Researcher: The target is a bacterial adenylate kinase: MHKYIFMGPQGSGKSTQADLLKADFDLVHISVGEIFRWHVTNHTKTAARITRIIDAGQLVPDEVVEEIVASRLQLHDWNYGFILDGFPRNRPQAEFFLESYDIDAVVLLDVPEKIALERIMSRHRSDDTPEAVRGRLADYHSKTKPIIELFSHKELVYRVDAGKGVEEVQREVRERLGFPLNVGSNG

The starting binder is a nanobody, numbered sequentially along its chain: QVQLQESGGGLVQPGGSLRLSCSASGSISSINVVGWYRQALGKQRELVANIARNGTIKYIDSVKGRFTISRDNAKNMVYLQMNSLKPEDTAVYFCNAKRYSIEDGYGEYDYWGQGTQVTVSS

A model of the two together, with the target as the first chain:
Amino acid sequence: MHKYIFMGPQGSGKSTQADLLKADFDLVHISVGEIFRWHVTNHTKTAARITRIIDAGQLVPDEVVEEIVASRLQLHDWNYGFILDGFPRNRPQAEFFLESYDIDAVVLLDVPEKIALERIMSRHRSDDTPEAVRGRLADYHSKTKPIIELFSHKELVYRVDAGKGVEEVQREVRERLGFPLNVGSNG
Amino acid sequence: QVQLQESGGGLVQPGGSLRLSCSASGSISSINVVGWYRQALGKQRELVANIARNGTIKYIDSVKGRFTISRDNAKNMVYLQMNSLKPEDTAVYFCNAKRYSIEDGYGEYDYWGQGTQVTVSS
Repeated sequence: MHKYIFMGPQGSGKSTQADLLKADFDLVHISVGEIFRWHVTNHTKTAARITRIIDAGQLVPDEVVEEIVASRLQLHDWNYGFILDGFPRNRPQAEFFLESYDIDAVVLLDVPEKIALERIMSRHRSDDTPEAVRGRLADYHSKTKPIIELFSHKELVYRVDAGKGVEEVQREVRERLGFPLNVGSNG
Repeated sequence: QVQLQESGGGLVQPGGSLRLSCSASGSISSINVVGWYRQALGKQRELVANIARNGTIKYIDSVKGRFTISRDNAKNMVYLQMNSLKPEDTAVYFCNAKRYSIEDGYGEYDYWGQGTQVTVSS
């Protein structure tokens, strides 16, 4: 049973790599972004609560995000491993997670800012401007990347060069985590 | 994409009034917080006032009762009416807009104007 966190900025390919890995192995890709989108799309009470908070000019409290992640993990079938994506994003969230859960590794998908920007801008997205993307990258580097220190003292962090092609990155991820390289077809 | 442009600064005597305007190049109706910050010479930038999408307003204590913030979403404008101005209000005033993205799991984005000078002196 394998419990992983994938970390990296937008444009690093976290979700792509997680999906490729779960396609060949008994892993569940738990994407916090997808959980939020599901709440919004389905007009849940959780989505209404979050919308009320941000419409009042408040950040979504860490406790709300932590509650959403904890609730999702309580549904998890522990006969399967998981890849957590999009959480933790800051130190309070990382400390909350580590108090309750063990993990086997953190995969840091390390990508140069130029390449991340090129990948994001090459997707035909109407709301992604260079300024908005640079803001999200800066937020990642100021709040998210520093939490790596909480994991690295236990030698749980694997840095992967995510500036390479999708297949090359997946090969490195599998090698670092001890998975077979060619179980099935991958792109 | 929101670009912000301030206007309405200038020189005024103590006890006078100024109205700052901030025009946005994009829609502000989806922006979660708009507001005004100021930075006096040699000091850090500080919040003056903000107004949330739901209409909730906050002021720092030193301006309460003297300043009024408002937003006009139809015109993409944010205003700061400054009455009973004091020398301590002298600063560069910046318009700010914050967007929180639920789709990206709670992303936070700031947009800033270039600033407009307010000088209160006799």

Where does it sit?

Modeller: Its CDR1, CDR2 and CDR3 loops meet the target's Ile54 to Leu59 stretch, and CDR3 also reaches the target's Phe36, Arg89 and Arg136. All structures and binding effects here come from computation, not from laboratory measurement.

Researcher: What does valine in place of Tyr100, in CDR3, do?

Modeller: It is predicted to diminish binding. Tyrosine lies against the target's Ile54, Gly57, Gln58 and Leu59, while valine reaches only Ile54. It is probably too short to cover this surface, so tyrosine stays.

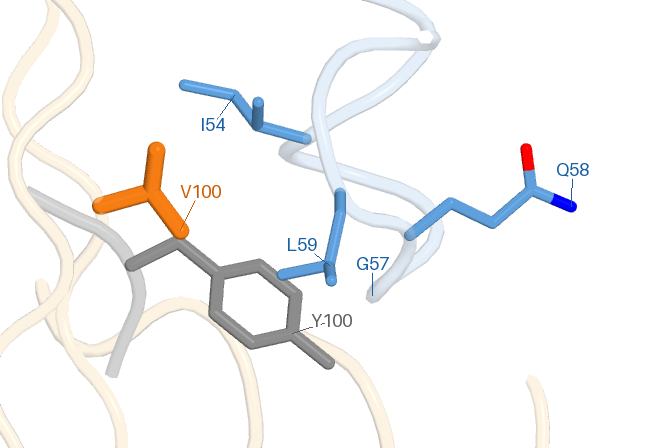
Valine (orange, new) in place of Tyr100 (gray, old), with the target's Ile54, Gly57, Gln58 and Leu59 in blue. The close-ups each come from a single predicted structure, whose polar contacts are dashed; a bond that most other predictions lack is treated as absent in the text.

Researcher: And proline in place of Tyr109, also in CDR3?

Modeller: Predicted affinity falls. Tyrosine touches the target's Ala132 and Arg136 and hydrogen bonds to the latter. Proline, lacking a hydroxyl, keeps only the packing against Arg136. A new contact between the binder's Glu103 and the target's Arg37 apparently cannot compensate.

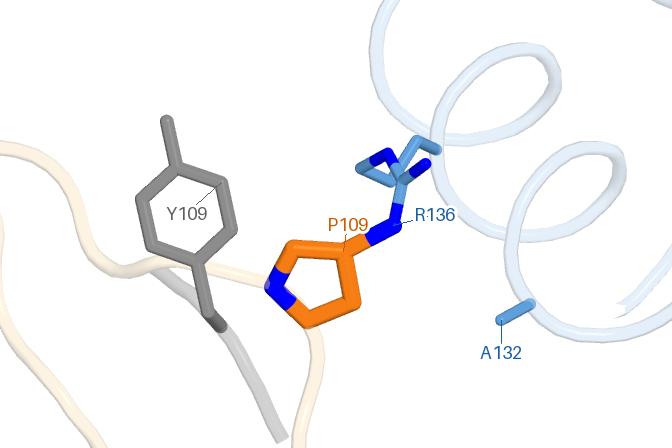
Proline in place of Tyr109 near the target's Ala132 and Arg136, with the old binder overlaid on the new pose.

Researcher: In CDR2, what about aspartate in place of Arg53?

Modeller: Predicted affinity falls steeply. Arginine rests against the target's Asp55, forming a salt bridge and a hydrogen bond between backbones. With aspartate, no reliable binding position emerges, plausibly because attraction gives way to repulsion between negative charges.

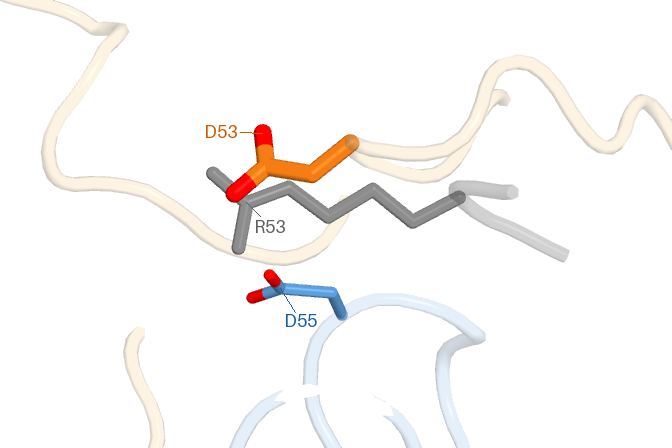
Aspartate in place of Arg53, with the target's Asp55.

Researcher: Next door, histidine in place of Asn54?

Modeller: That is predicted to diminish binding greatly. The asparagine fits against the target's Asp55 and Ala56, its backbone hydrogen bonded to that of Asp55. Histidine leaves the binder's placement uncertain, so I can only infer that its ring is too bulky here.

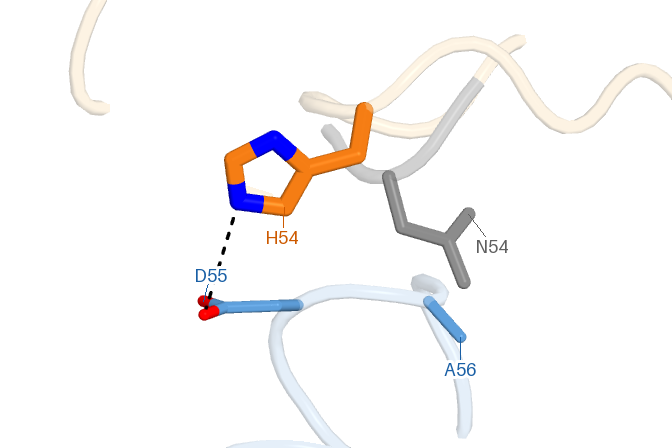
Histidine in place of Asn54, with the target's Asp55 and Ala56.

Researcher: How does aspartate in place of Glu103, in CDR3, fare?

Modeller: Predicted affinity holds about level. Glutamate only grazes the target's Gly33 and Arg37. Aspartate keeps the charge, settles against Arg37 and hydrogen bonds to it through the backbone, but without a clear benefit, so glutamate stays.

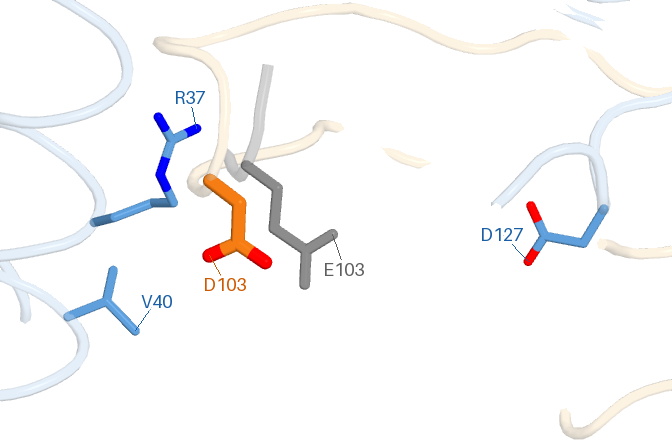
Aspartate in place of Glu103, with the target's Arg37, Val40 and Asp127.

Researcher: What happens with tryptophan in place of Arg53?

Modeller: Predicted affinity falls sharply, and the binder has no dependable position. Tryptophan is large but cannot form arginine's salt bridge to the target's Asp55. Since both an acidic and a neutral replacement fare badly, the positive charge probably matters.

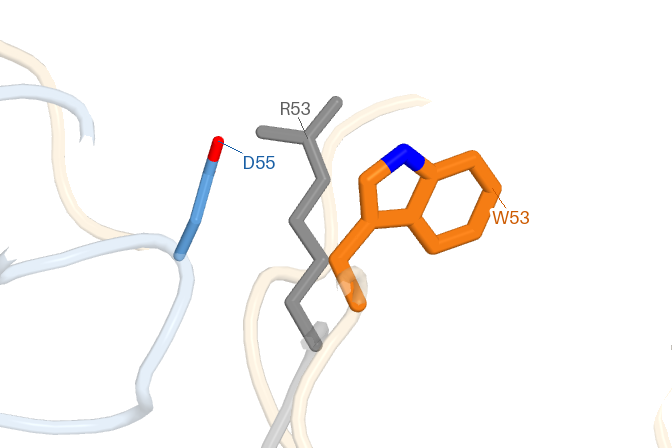
Tryptophan in place of Arg53, with the target's Asp55.

Researcher: And serine in place of Thr56, in CDR2?

Modeller: It is predicted to leave binding much the same. Neither side chain keeps in touch with the target, so removing a methyl group likely costs little. The starting binder remains the best design so far.

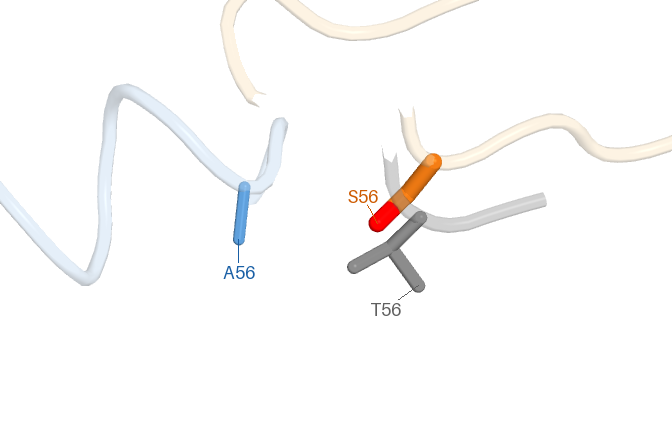
Serine in place of the binder's Thr56, with the target's Ala56.

Researcher: What does the round with valine in place of Asp110, in CDR3, show?

Modeller: The swap is predicted to boost binding. Aspartate has no lasting target contact, and valine merely brushes the target's Ala132. However, the binder's Tyr106 gains hydrogen bonds to the target's Arg89 and Gly86 backbone, suggesting an indirect effect on how the loop sits. This becomes the best design so far.

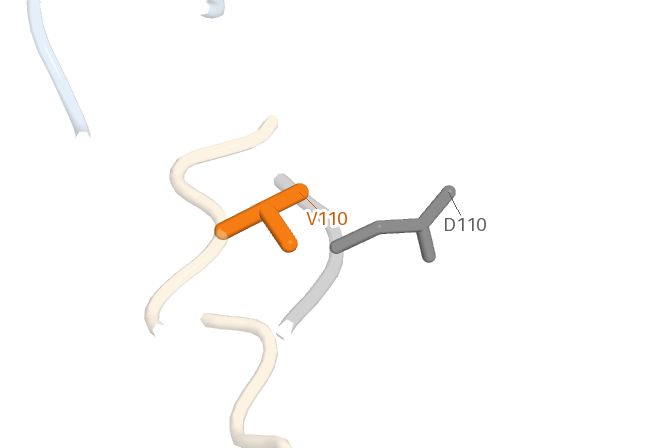
Valine in place of Asp110, with no target residue near enough to draw.

Researcher: On that design, aspartate in place of Asn54?

Modeller: Predicted affinity is essentially unchanged. Aspartate preserves the backbone hydrogen bond to the target's Asp55 and the fit against Asp55 and Ala56, while the binder's Tyr106 gains a hydrogen bond to the target's Gln93. Taken with histidine, this suggests shape matters more than charge here. Asparagine stays.

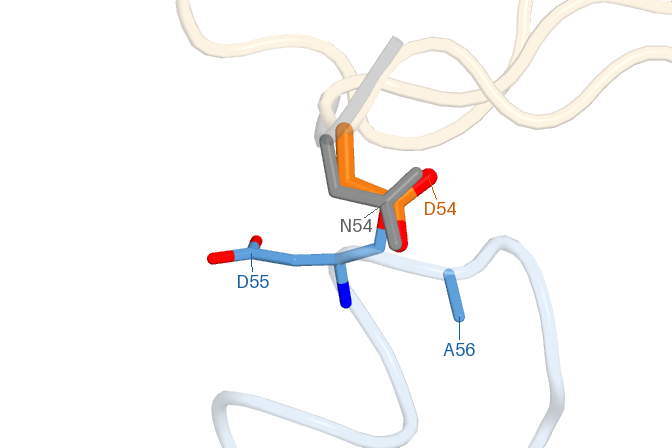
Aspartate in place of Asn54, with the target's Asp55 and Ala56.

Researcher: What about leucine in place of Tyr100?

Modeller: Predicted affinity falls. In the best design so far, tyrosine also hydrogen bonds to the target's Gly57 backbone. Leucine touches Ile54 and Gly57 but loses that bond, along with Gln58 and Leu59, and the binder's Tyr109 leaves the target's Asp127. Hydrophobicity alone seems insufficient.

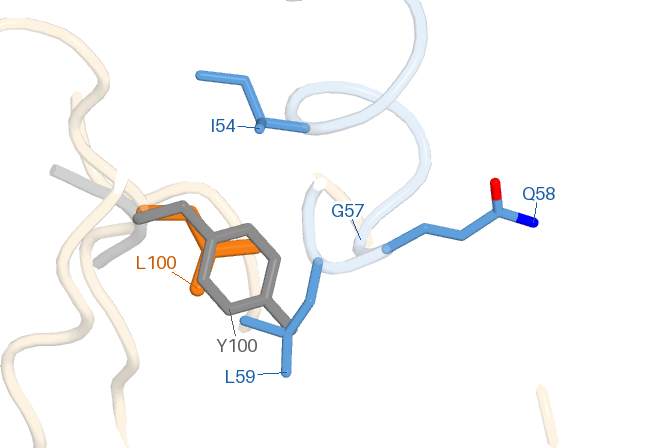
Leucine in place of Tyr100, with the target's Ile54, Gly57, Gln58 and Leu59.

Researcher: And lysine in place of Tyr100?

Modeller: It is predicted to diminish binding. Lysine keeps the same target contacts as leucine, Ile54 and Gly57, and a hydrogen bond gained between the binder's Tyr106 and the target's Gln93 does not make up the difference. A long, flexible chain seems a poor substitute for a flat ring.

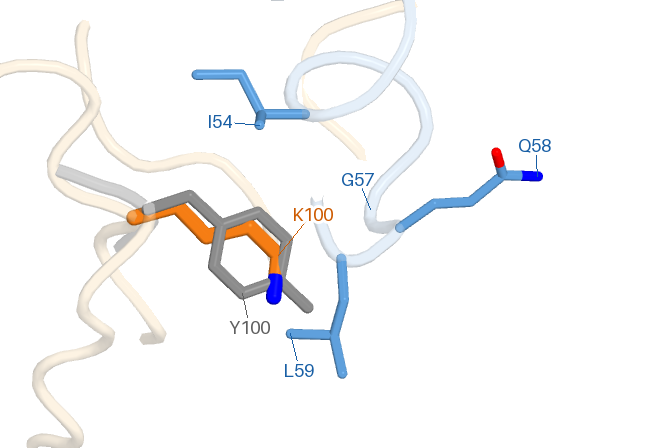
Lysine in place of Tyr100, with the target's Ile54, Gly57, Gln58 and Leu59.

Researcher: Serine in place of Tyr100?

Modeller: Predicted affinity falls a long way. Serine touches only the target's Ile54, although the binder's framework residue Gln1 picks up packing and a hydrogen bond with the target's Asp127. A hydroxyl without the ring presumably cannot span the patch. Tyrosine stays.

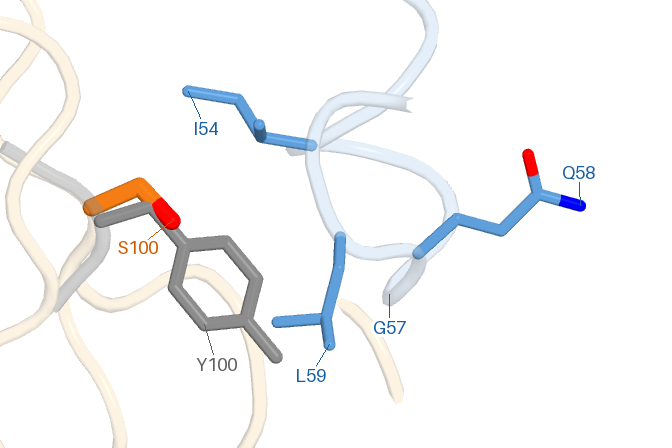
Serine in place of Tyr100, with the target's Ile54, Gly57, Gln58 and Leu59.

Researcher: In CDR1, how does phenylalanine in place of Ile31 fare?

Modeller: It is predicted to boost binding greatly, making this the best design so far. Neither residue holds a contact with the target, but CDR3 shifts. The binder's Ile102 gains packing against the target's Phe36 and Arg37, and its Glu103 forms a salt bridge with Arg37. Meanwhile its Tyr106 gives up the target's Val65 and the hydrogen bonds to Gly86 and Arg89. The ring may reshape the loops, though the contacts do not show how.

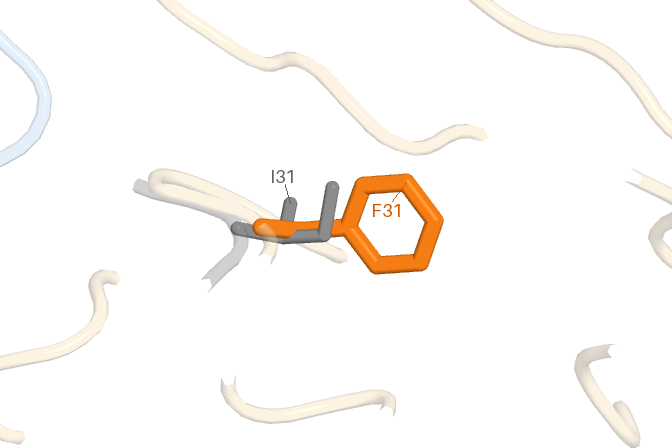
Phenylalanine in place of Ile31, with no target residue near enough to draw.

Researcher: From there, tyrosine in place of Glu108, in CDR3?

Modeller: Predicted affinity falls. Glutamate only skims the target's Leu59 and Arg136, whereas tyrosine lies against Gln58 and Leu59 and hydrogen bonds to the Gln58 backbone. The binder's Tyr106 gains contacts too, but its Tyr100 loses the target's Gly57 and Gln58, hydrogen bond included. The new ring appears to compete with Tyr100, so glutamate stays.

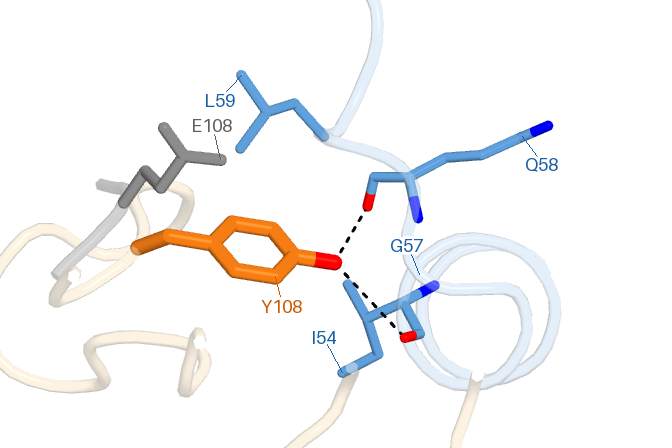
Tyrosine in place of Glu108, with the target's Ile54, Gly57, Gln58 and Leu59.

Researcher: What about phenylalanine in place of Asn32, in CDR1?

Modeller: That swap is predicted to diminish binding severely. Asparagine touches the target's Ile54 and hydrogen bonds to its backbone. Phenylalanine spreads over Ile54, Gly57 and Leu59 but cannot make that bond, and the binder's Tyr100 again loses Gly57 and Gln58. Extra packing by the binder's Tyr100 and Tyr106 elsewhere seems not to repay those losses.

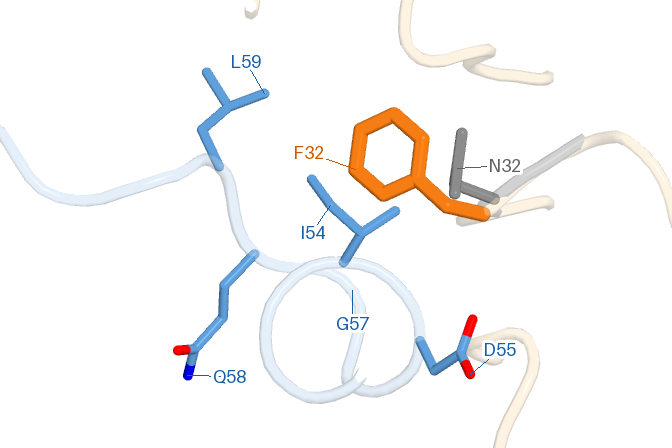
Phenylalanine in place of Asn32, with the target's Ile54, Asp55, Gly57, Gln58 and Leu59.

Researcher: And tyrosine in place of Ser101, in CDR3?

Modeller: Predicted affinity falls heavily. Serine brushes the target's Asp127, and tyrosine only brushes its Arg136. The binder's Ile102, Asp104 and Tyr106 lose the target's Arg37, Gln10 and Ile50 respectively, while Ile102 and Tyr106 find other partners. The bulky ring may distort the loop, though these exchanges hardly explain so large a drop.

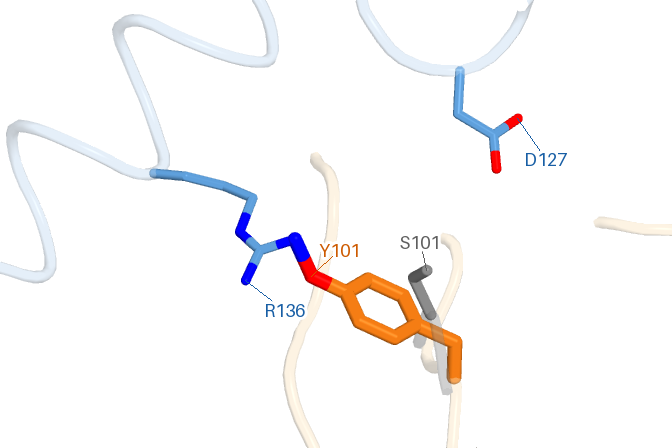
Tyrosine in place of Ser101, with the target's Asp127 and Arg136.

Researcher: Which design comes out best overall?

Modeller: The one with valine in place of Asp110 and phenylalanine in place of Ile31. Its interface is confidently modelled, and its predicted affinity is far above the starting binder's: QVQLQESGGGLVQPGGSLRLSCSASGSISSFNVVGWYRQALGKQRELVANIARNGTIKYIDSVKGRFTISRDNAKNMVYLQMNSLKPEDTAVYFCNAKRYSIEDGYGEYVYWGQGTQVTVSS

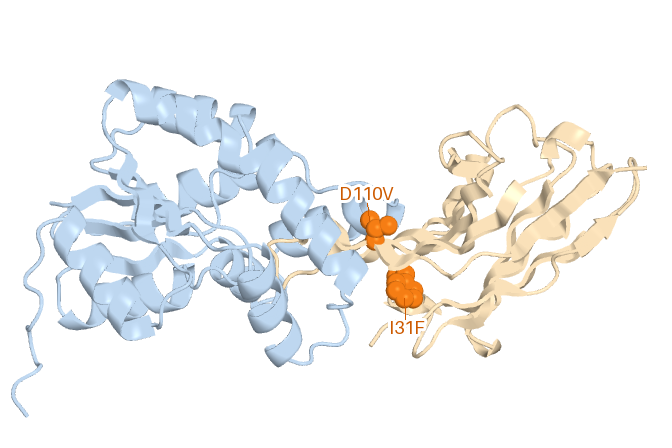
The whole final complex, with the target pale blue, the binder pale orange and the changed side chains as orange spheres.

Researcher: So what does this target want from a binder?

Modeller: The predictions favor a close fit along the target's Ile54 to Leu59. The binder supplies Asn32 to hydrogen bond with the Ile54 backbone, positive Arg53 to pair with Asp55, a compact asparagine or aspartate at position 54, and Tyr100 to cover the patch with its ring.

Elsewhere in the final model, the binder's Ile102 and Tyr106 meet the hydrophobic surface around the target's Phe36. Its acidic Glu103 and Asp104 pair with target arginines, its Arg99 pairs with the target's Asp127, and its Tyr109 lies against the target's Arg136. Phe31 and Val110 are favored as well, apparently through indirect effects.

The predictions argue against removing the charge at binder position 53, replacing Tyr100 with a nonaromatic residue, putting proline at 109, or adding rings at 32, 54, 101 or 108. New contacts seem to offer little when they displace those already holding the interface.